# Substitutions in a helical minibinder against a Paramecium phosphatase

The surface this binder covers on a dual specificity protein phosphatase from Paramecium runs from the phosphate-binding loop, across a loop rich in aromatic residues, to a helix carrying a tryptophan. The binder has 68 residues and three helices. Nothing here was measured experimentally: the structures and binding effects are all computational predictions.

Target sequence: MLNHNIALVMSLDNEIKDKGNLFVGGWESIKLIKDQQINAVLSAVWFGCKSLDKNVEHLIIKAEDNPNYEMSKHFEESVKFINDNLKITNVLVHCAAGISRSVCLIIAYMIKIHKIKPQDALMKIQQNRKWANPNDGFKKQLEKYYNEVIEGVQ

Starting binder: QPIEDMSEDQLMDLIVRAKVARYRAESPDSPEEALDKFYDAEDPNVDSRQLAQLRKVQEERRRRRRRQ

Predicted structure:
């Protein structure tokens, strides 16, 4: 584990696909993207993010950590962003504190790409970021997404 | 939403929103410049201490609510 400002979520062990590691953090993790060789950032905060270097792929989702906020409308775009960029670079997904919004989008990625159950995905993230905990509304949306992915088997 | 019901992520949003607003007031040039200044200049240790203070307020309000 690096430090509490940024945490490694997974190292991809598939030699066919990837060169990148997936990271999670709060707003302050942006200060570490050069050190961690991160060239793709997903910012999941309603207040936004600073301008990054032009060589950094940057997706901004202005989301609130509110159980009634529909995060699921962002799942497919976020999954595509994470999956595509992990083929060529380290990727950071962050929100304000790196606990709920960013974790939710990472779990959606793990569900779609790796077919992992939401609770198992959360436990994997918690190995390096023990306070990771999407709000209850996001957890319900992730369960629904998992059921949709399993029914659609791709 | 009452503060005692907010998640840590929501509390950090609250802290950062207030600071971004202050940066905008100090530099009324553009919203993007205020965000740049926040991310570049803000010390995350200050924000962590403020988060800890807000969590103490949450606990006090939860205790009051339970007493009724």
């Amino acid at each position: 584990m690096l430090n509490h400002n940024i945490a490694l979520v997974m190292s991809l062990d598939n030699e066919i696909k990837d060169k990148g590691n997936l990271f999670v953090g709060g707003w302050e993790s942006i200060k570490l993207i050069k050190d961690q060789q991160i060239n793709a950032v997903l910012s999941a905060v309603w207040f936004g993010c600073k301008s990054l270097d032009k060589n950094v792929e940057h997706l901004i989702i202005k989301a609130e950590d509110n159980p009634n906020y529909e995060m699921s409308k962002h799942f497919e775009e976020s999954v595509k962003f994470i999956n595509d960029n992990l083929k060529i670079t380290n990727v950071l997904v962050h929100c304000a504190a790196g606990i709920s919004r960013s974790v939710c989008l990472i779990i959606a990625y793990m569900i779609k790409i790796h077919k992992i159950k939401p609770q198992d995905a959360l436990m994997k993230i918690q190995q390096n970021r023990k306070w990771a905990n999407p709000n209850d509304g996001f957890k319900k949306q992730l369960e629904k997404y998992y059921n949709e992915v399993i029914e659609g088997v791709q | 939403q009452p503060i005692e019901d907010m998640s840590e992520d929501q509390l950090m949003d609250l802290i950062v929103r207030a600071k971004v607003a202050r940066y905008r007031a100090e530099s009324p040039d553009s919203p993007e410049e205020a965000l740049d200044k926040f991310y570049d200049a803000e010390d995350p240790n200050v924000d962590s201490r403020q988060l800890a203070q807000l969590r103490k307020v949450q606990e006090e309000r939860r205790r009051r609510r339970r007493r009724q």

At the start, binder helix 1 places D9 and D13 in salt bridges with target R101. Helix 2 lays L35 and Y39 against the target loop around F47, while P44 in helix 3 rests on target W27. Each step modifies the incumbent, the best design so far.

## Step 1: D13W and F38L

Binder D13 pairs with target R101, and F38 lies against target W27. With both replaced, predicted affinity is much lower, and no reliable pose emerges. Losing the salt bridge or shrinking the aromatic contact could each be responsible.

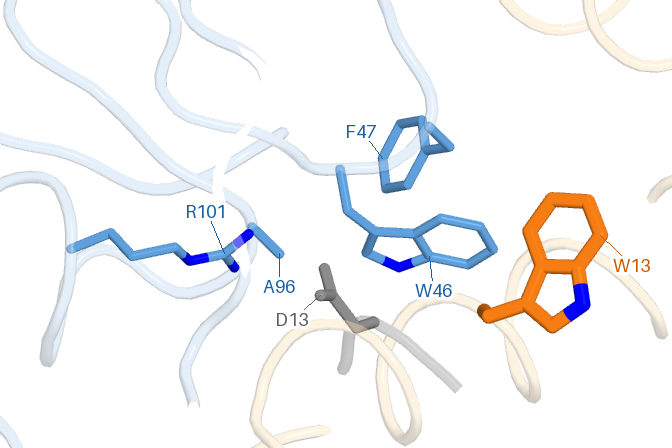
D13W near target W46, F47, A96 and R101, with the old side chain gray, the new one orange and target residues blue. These views use one predicted model apiece and draw its polar contacts as dashes; some don't hold up in repeat predictions, and the text doesn't count them.

## Step 2: E8L

E8, in binder helix 1, leans on target I99. Computed binding goes up with leucine, and E8L is carried forward. L8 keeps that contact, while helix 3 gains contacts with target L2 and H4. A hydrocarbon side chain probably suits the isoleucine better than a carboxylate does.

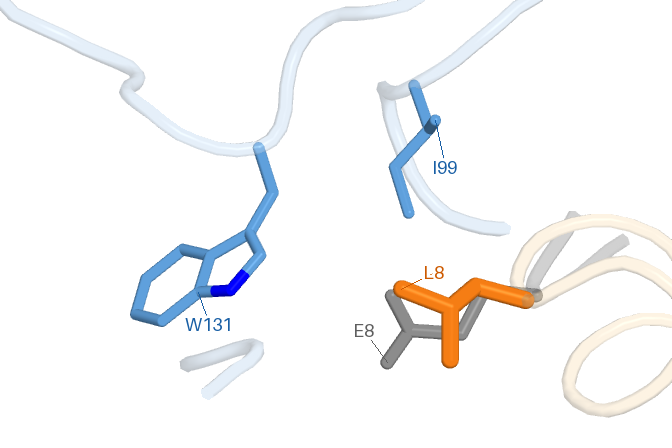
E8L beside target I99 and W131.

## Step 3: L8K, R24M and N45H

Binder L8 touches target I99, R24 grazes target F47, and N45 hydrogen-bonds to target H4. The substitutions reduce predicted binding. K8 still reaches I99, but M24 and H45 find no lasting partner. Returning a charge beside I99 may contribute, as may the lost hydrogen bond.

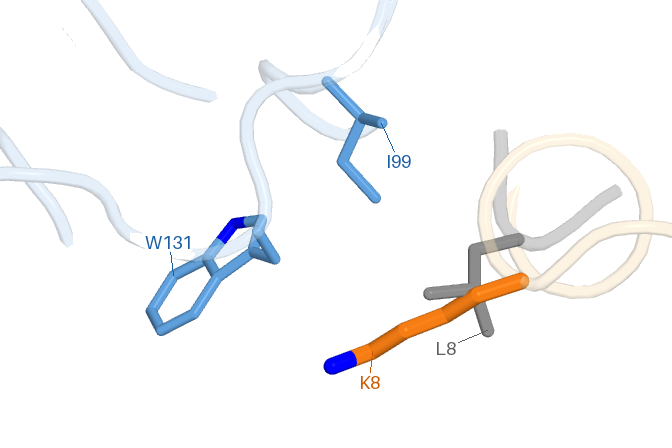
L8K beside target I99 and W131.

## Step 4: S7Y and S48I

Both binder serines are peripheral, S7 brushing target D65 and S48 brushing target L2 and H4. Computed binding goes down. I48 reaches target H4, I99 and W131, but Y7 makes no stable contact and binder L35 leaves target G48 and C49. The new packing may come at the expense of helix 2.

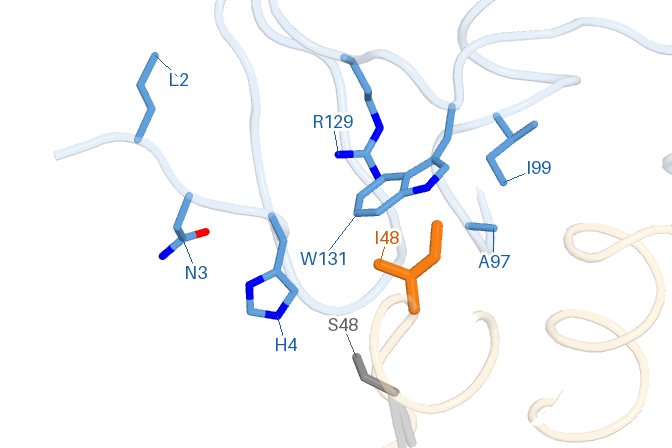
S48I among target residues including H4, I99 and W131.

## Step 5: L8A, D9V and R55V

Binder L8 touches target I99, D9 contacts target D65, S100 and R101, and R55 has no regular partner. Predicted affinity is lower. The pose shifts, with V9 on target I99, V55 on target W131 and A8 disengaged. These nonpolar contacts apparently fail to repay the lost leucine packing and salt bridge.

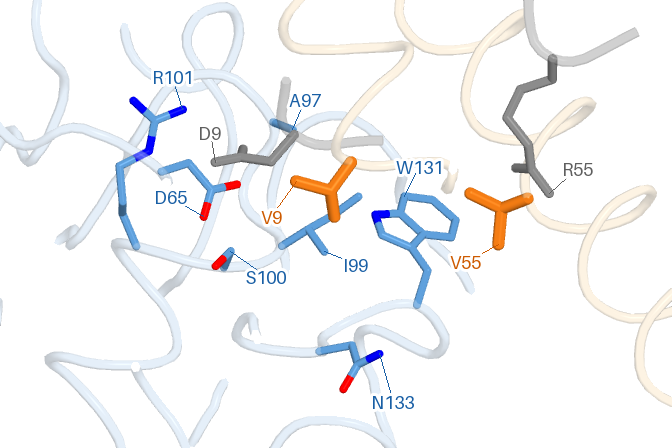
D9V and R55V near target D65, I99, R101 and W131.

## Step 6: L35E

L35, in binder helix 2, covers target G48 and C49. Glutamate sharply reduces predicted binding, leaving no dependable pose. In this background, the likely cost is stripping water from a carboxylate where leucine sat comfortably.

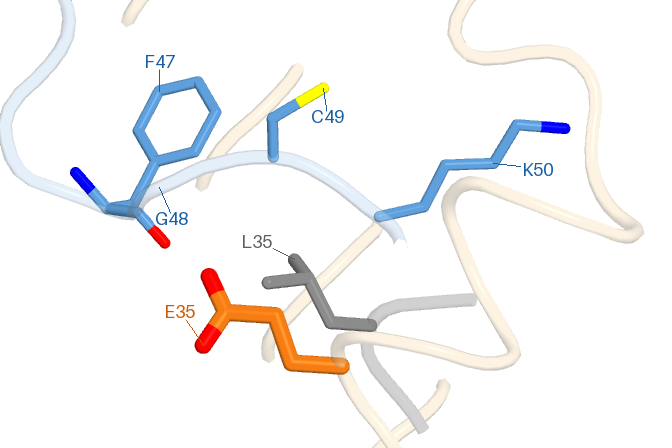
L35E laid onto the earlier design's pose, beside target F47, G48, C49 and K50.

## Step 7: V16A, Y39F and E42M

All three binder residues touch target W27. V16 also meets target F47, while Y39 spans target I30, F47, C49 and K50 and hydrogen-bonds to the G48 backbone. Computed binding falls steeply, and the binder cannot be placed with confidence. Removing the tyrosine hydroxyl is a plausible cause, though it is not isolated from the other changes.

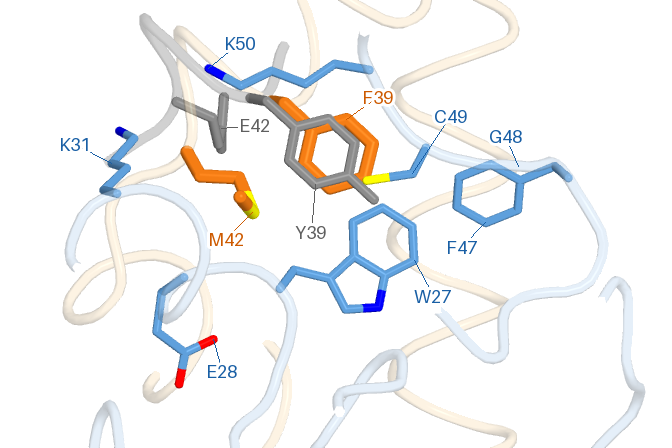
Y39F and E42M near target W27, K31, F47 and G48.

## Step 8: P44W

Binder P44 nestles against target H4, W27 and E28. Predicted affinity is far lower with tryptophan, and no convincing pose remains. The indole is probably too large, and proline's rigidity may help position the start of helix 3.

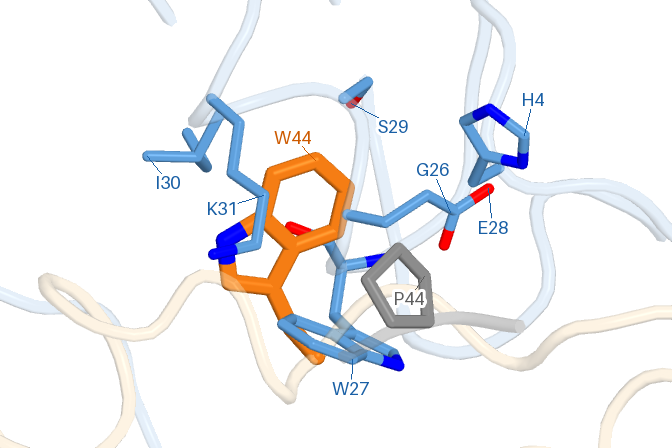
P44W laid onto the earlier design's pose, near target H4, W27, E28 and K31.

## Step 9: L35F

Phenylalanine replaces the binder leucine over target G48 and C49. Predicted binding is reduced. F35 keeps both contacts and adds target F47, but binder Y39 loses F47 and D36 loses its packing against target K50. The larger ring seems to unsettle its neighbors.

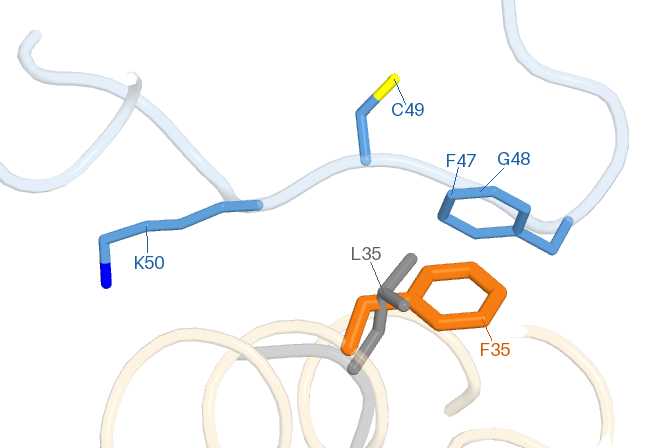
L35F against target F47, G48, C49 and K50.

## Step 10: D9I

Binder D9 pairs with target R101 and touches S100, but also lies near the like charge of target D65. With isoleucine, computed binding goes down. I9 contacts target I99 instead, which suggests that the salt bridge is worth more than relief from the repulsion.

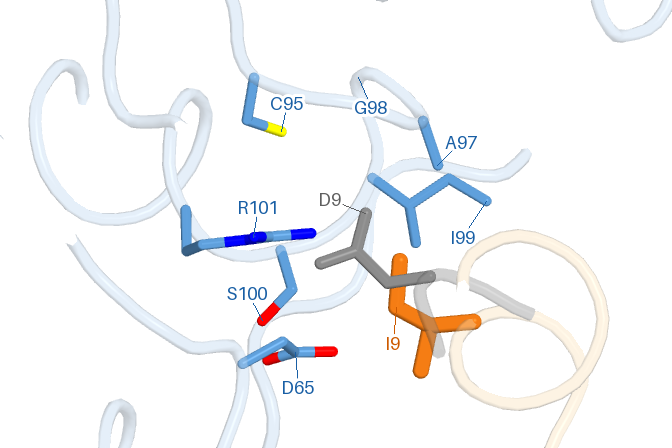
D9I near target D65, I99, S100 and R101.

## Step 11: L35Y, E42Q and S48L

Binder L35 covers target G48 and C49, E42 touches target W27, and S48 skims target L2 and H4. Predicted affinity is lower. Y35 hydrogen-bonds to the target G48 backbone while binder Y39 loses that bond, so the tyrosines may compete. Q42 stays on W27 and adds a backbone hydrogen bond to target K31; L48 has no lasting contact.

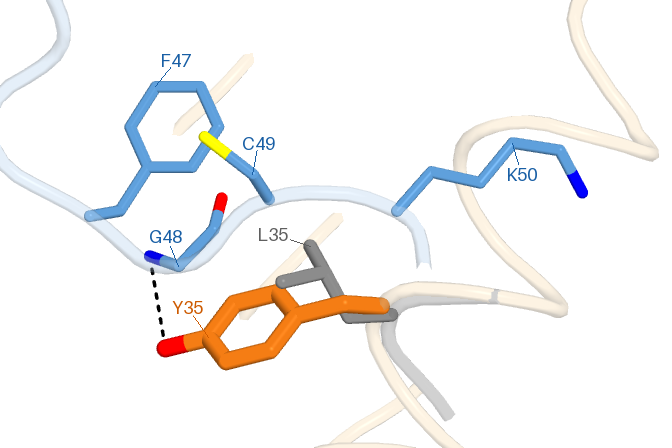
L35Y against target F47, G48, C49 and K50.

## Step 12: S27N and K56A

Neither binder S27, in a loop, nor K56, in helix 3, consistently touches the target. Predicted binding is improved, and both substitutions join the incumbent. The new residues also stay off the interface. Binder V16 gains target A96, but the contacts do not really explain the improvement.

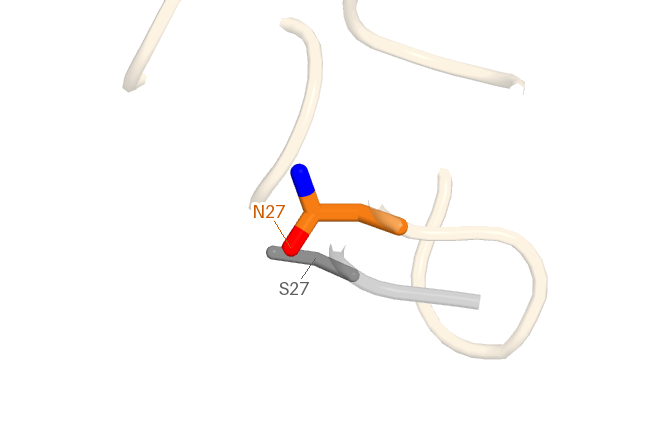
S27N, with no target residue close enough to draw.

## Step 13: V16I, L35E and D47V

Binder V16 now touches target W27, F47 and A96, L35 covers target F47 through C49, and binder D47 hydrogen-bonds to W27. Predicted binding is essentially unchanged, so the incumbent stays. I16 keeps the valine's partners, V47 lies against W27, and E35 retains target G48 and C49. Given how costly L35E is alone, the other substitutions or the newer background may compensate.

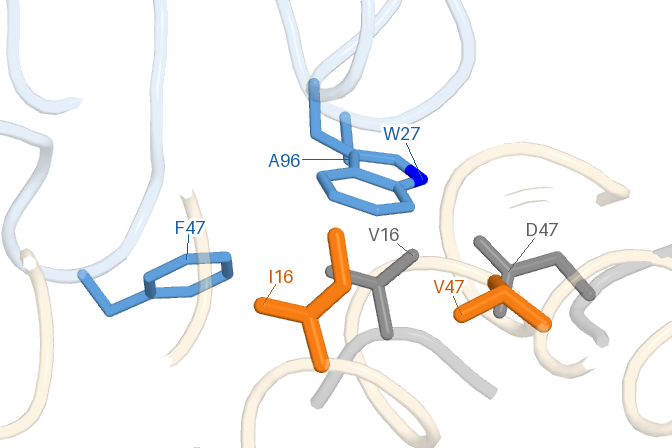
V16I and D47V with target W27, F47 and A96.

## Step 14: S30R and L35E

Binder S30 sits in a loop with no steady partner, while L35 covers target F47 through C49. Computed binding drops heavily, with no trustworthy pose. The glutamate is the likelier culprit, judging from step 6.

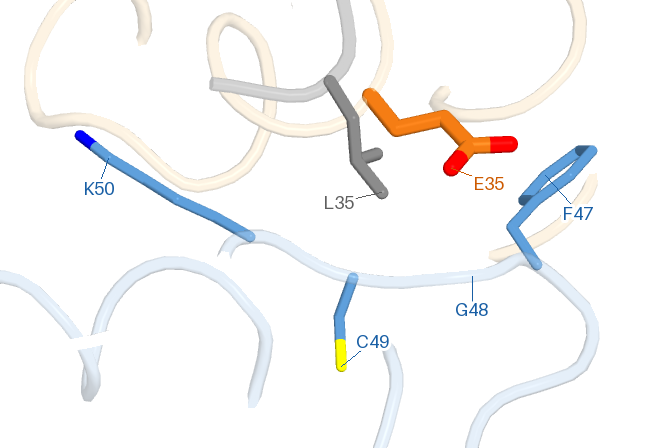
L35E beside target F47, G48, C49 and K50.

## Step 15: E42M and P44M

Binder E42 and P44 both touch target W27, and P44 also meets target E28. Predicted affinity is much lower. Both methionines reach W27, and M44 makes a backbone hydrogen bond to E28, but the pose shifts and helix 1 loses contacts with target A96, I99 and W131. This fits a positioning role for proline, without isolating it.

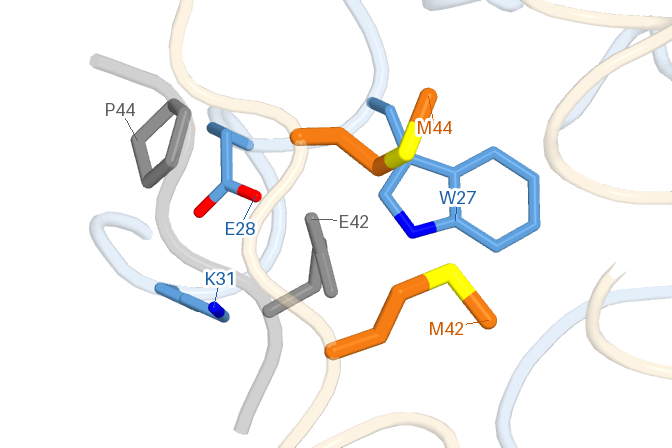
P44M and E42M with target W27, E28 and K31.

## Step 16: Y39Q and E42Y

Binder Y39 bridges the target's W27 helix and F47 loop, while E42 flanks W27. Predicted binding is greatly reduced, and no reliable placement is found. Glutamine probably cannot fill the ring's space, though E42Y may share the blame.

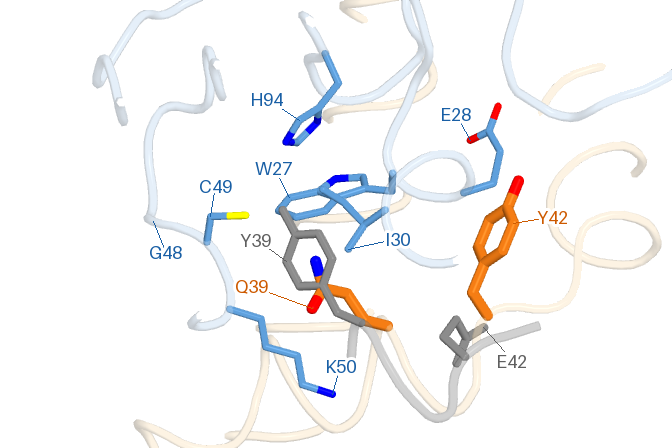
Y39Q and E42Y near target W27, I30, G48 and K50.

## Step 17: V16I, S30R and L35E

Binder V16 and L35 both contact target F47, and S30 has no regular partner. Computed binding goes far down, leaving the pose uncertain. V16I thus fails to rescue the pair from step 14, hinting that D47V helps in step 13 or that S30R carries its own cost.

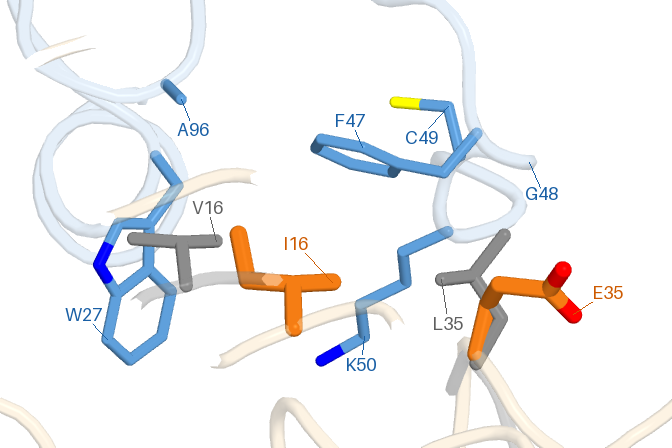
L35E and V16I near target W27, F47, C49 and A96.

## Step 18: V16I, R24A and D47V

Binder V16 touches target W27, F47 and A96, R24 hydrogen-bonds to the F47 backbone, and binder D47 hydrogen-bonds to W27. Predicted affinity is higher, and all three are kept. I16 and V47 both lie against W27, I16 retains F47, and A24 disengages. Binder S7 and D9 gain hydrogen bonds to target D65 and A97, respectively. Nonpolar packing around the tryptophan may outweigh the lost bonds, but no single substitution can be credited.

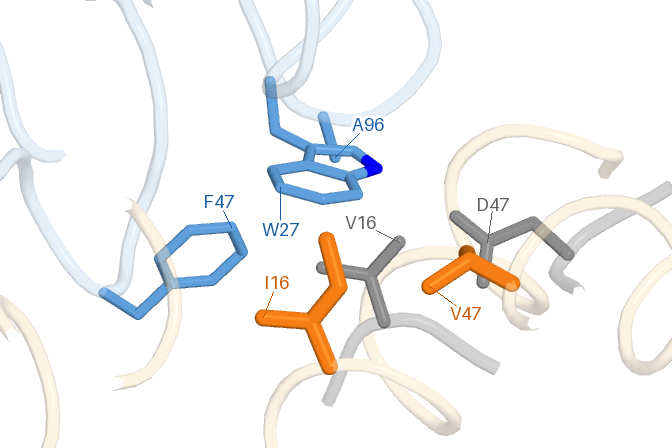
V16I and D47V beside target W27, F47 and A96.

## Step 19: R17A

R17, in binder helix 1, rests on target W46. Alanine leaves predicted affinity about the same and is not adopted. A17 still touches W46, so the long charged side chain appears dispensable.

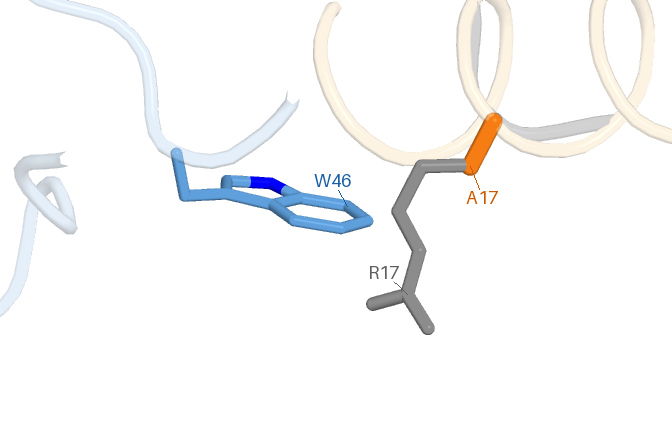
R17A beside target W46.

## The design with E8L, V16I, R24A, S27N, D47V and K56A

The best design is that of step 18, with a confidently modelled interface and far higher predicted affinity than the start.

Final binder: QPIEDMSLDQLMDLIIRAKVARYAAENPDSPEEALDKFYDAEDPNVVSRQLAQLRAVQEERRRRRRRQ

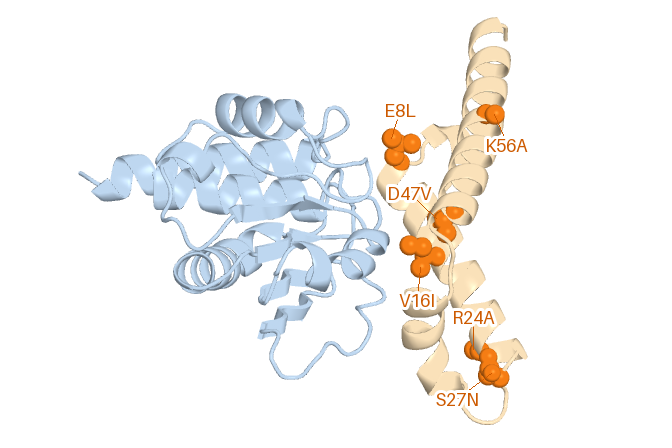
The final complex, with the target pale blue, the binder pale orange and side chains that differ from the start as orange spheres.

## What this target wants

On binder helix 1, the predictions favor leucine at position 8 against target I99 and aspartate at 9 facing target R101, each supported by a single substitution. D13 shares that arginine, although it was only changed together with F38.

Around target W27 and F47, they favor closely fitted side chains: binder L35 and P44, supported individually, and Y39, I16 and V47, supported only in combinations. Y39 supplies both broad ring packing and a hydrogen bond to the target backbone.

They argue against nonpolar replacements for D9, aromatic rings at 35 and bulky residues at 44. Glutamate at 35 is tolerated only in the variant that also carries V16I and D47V. New peripheral contacts offer little predicted benefit when they disturb these central ones.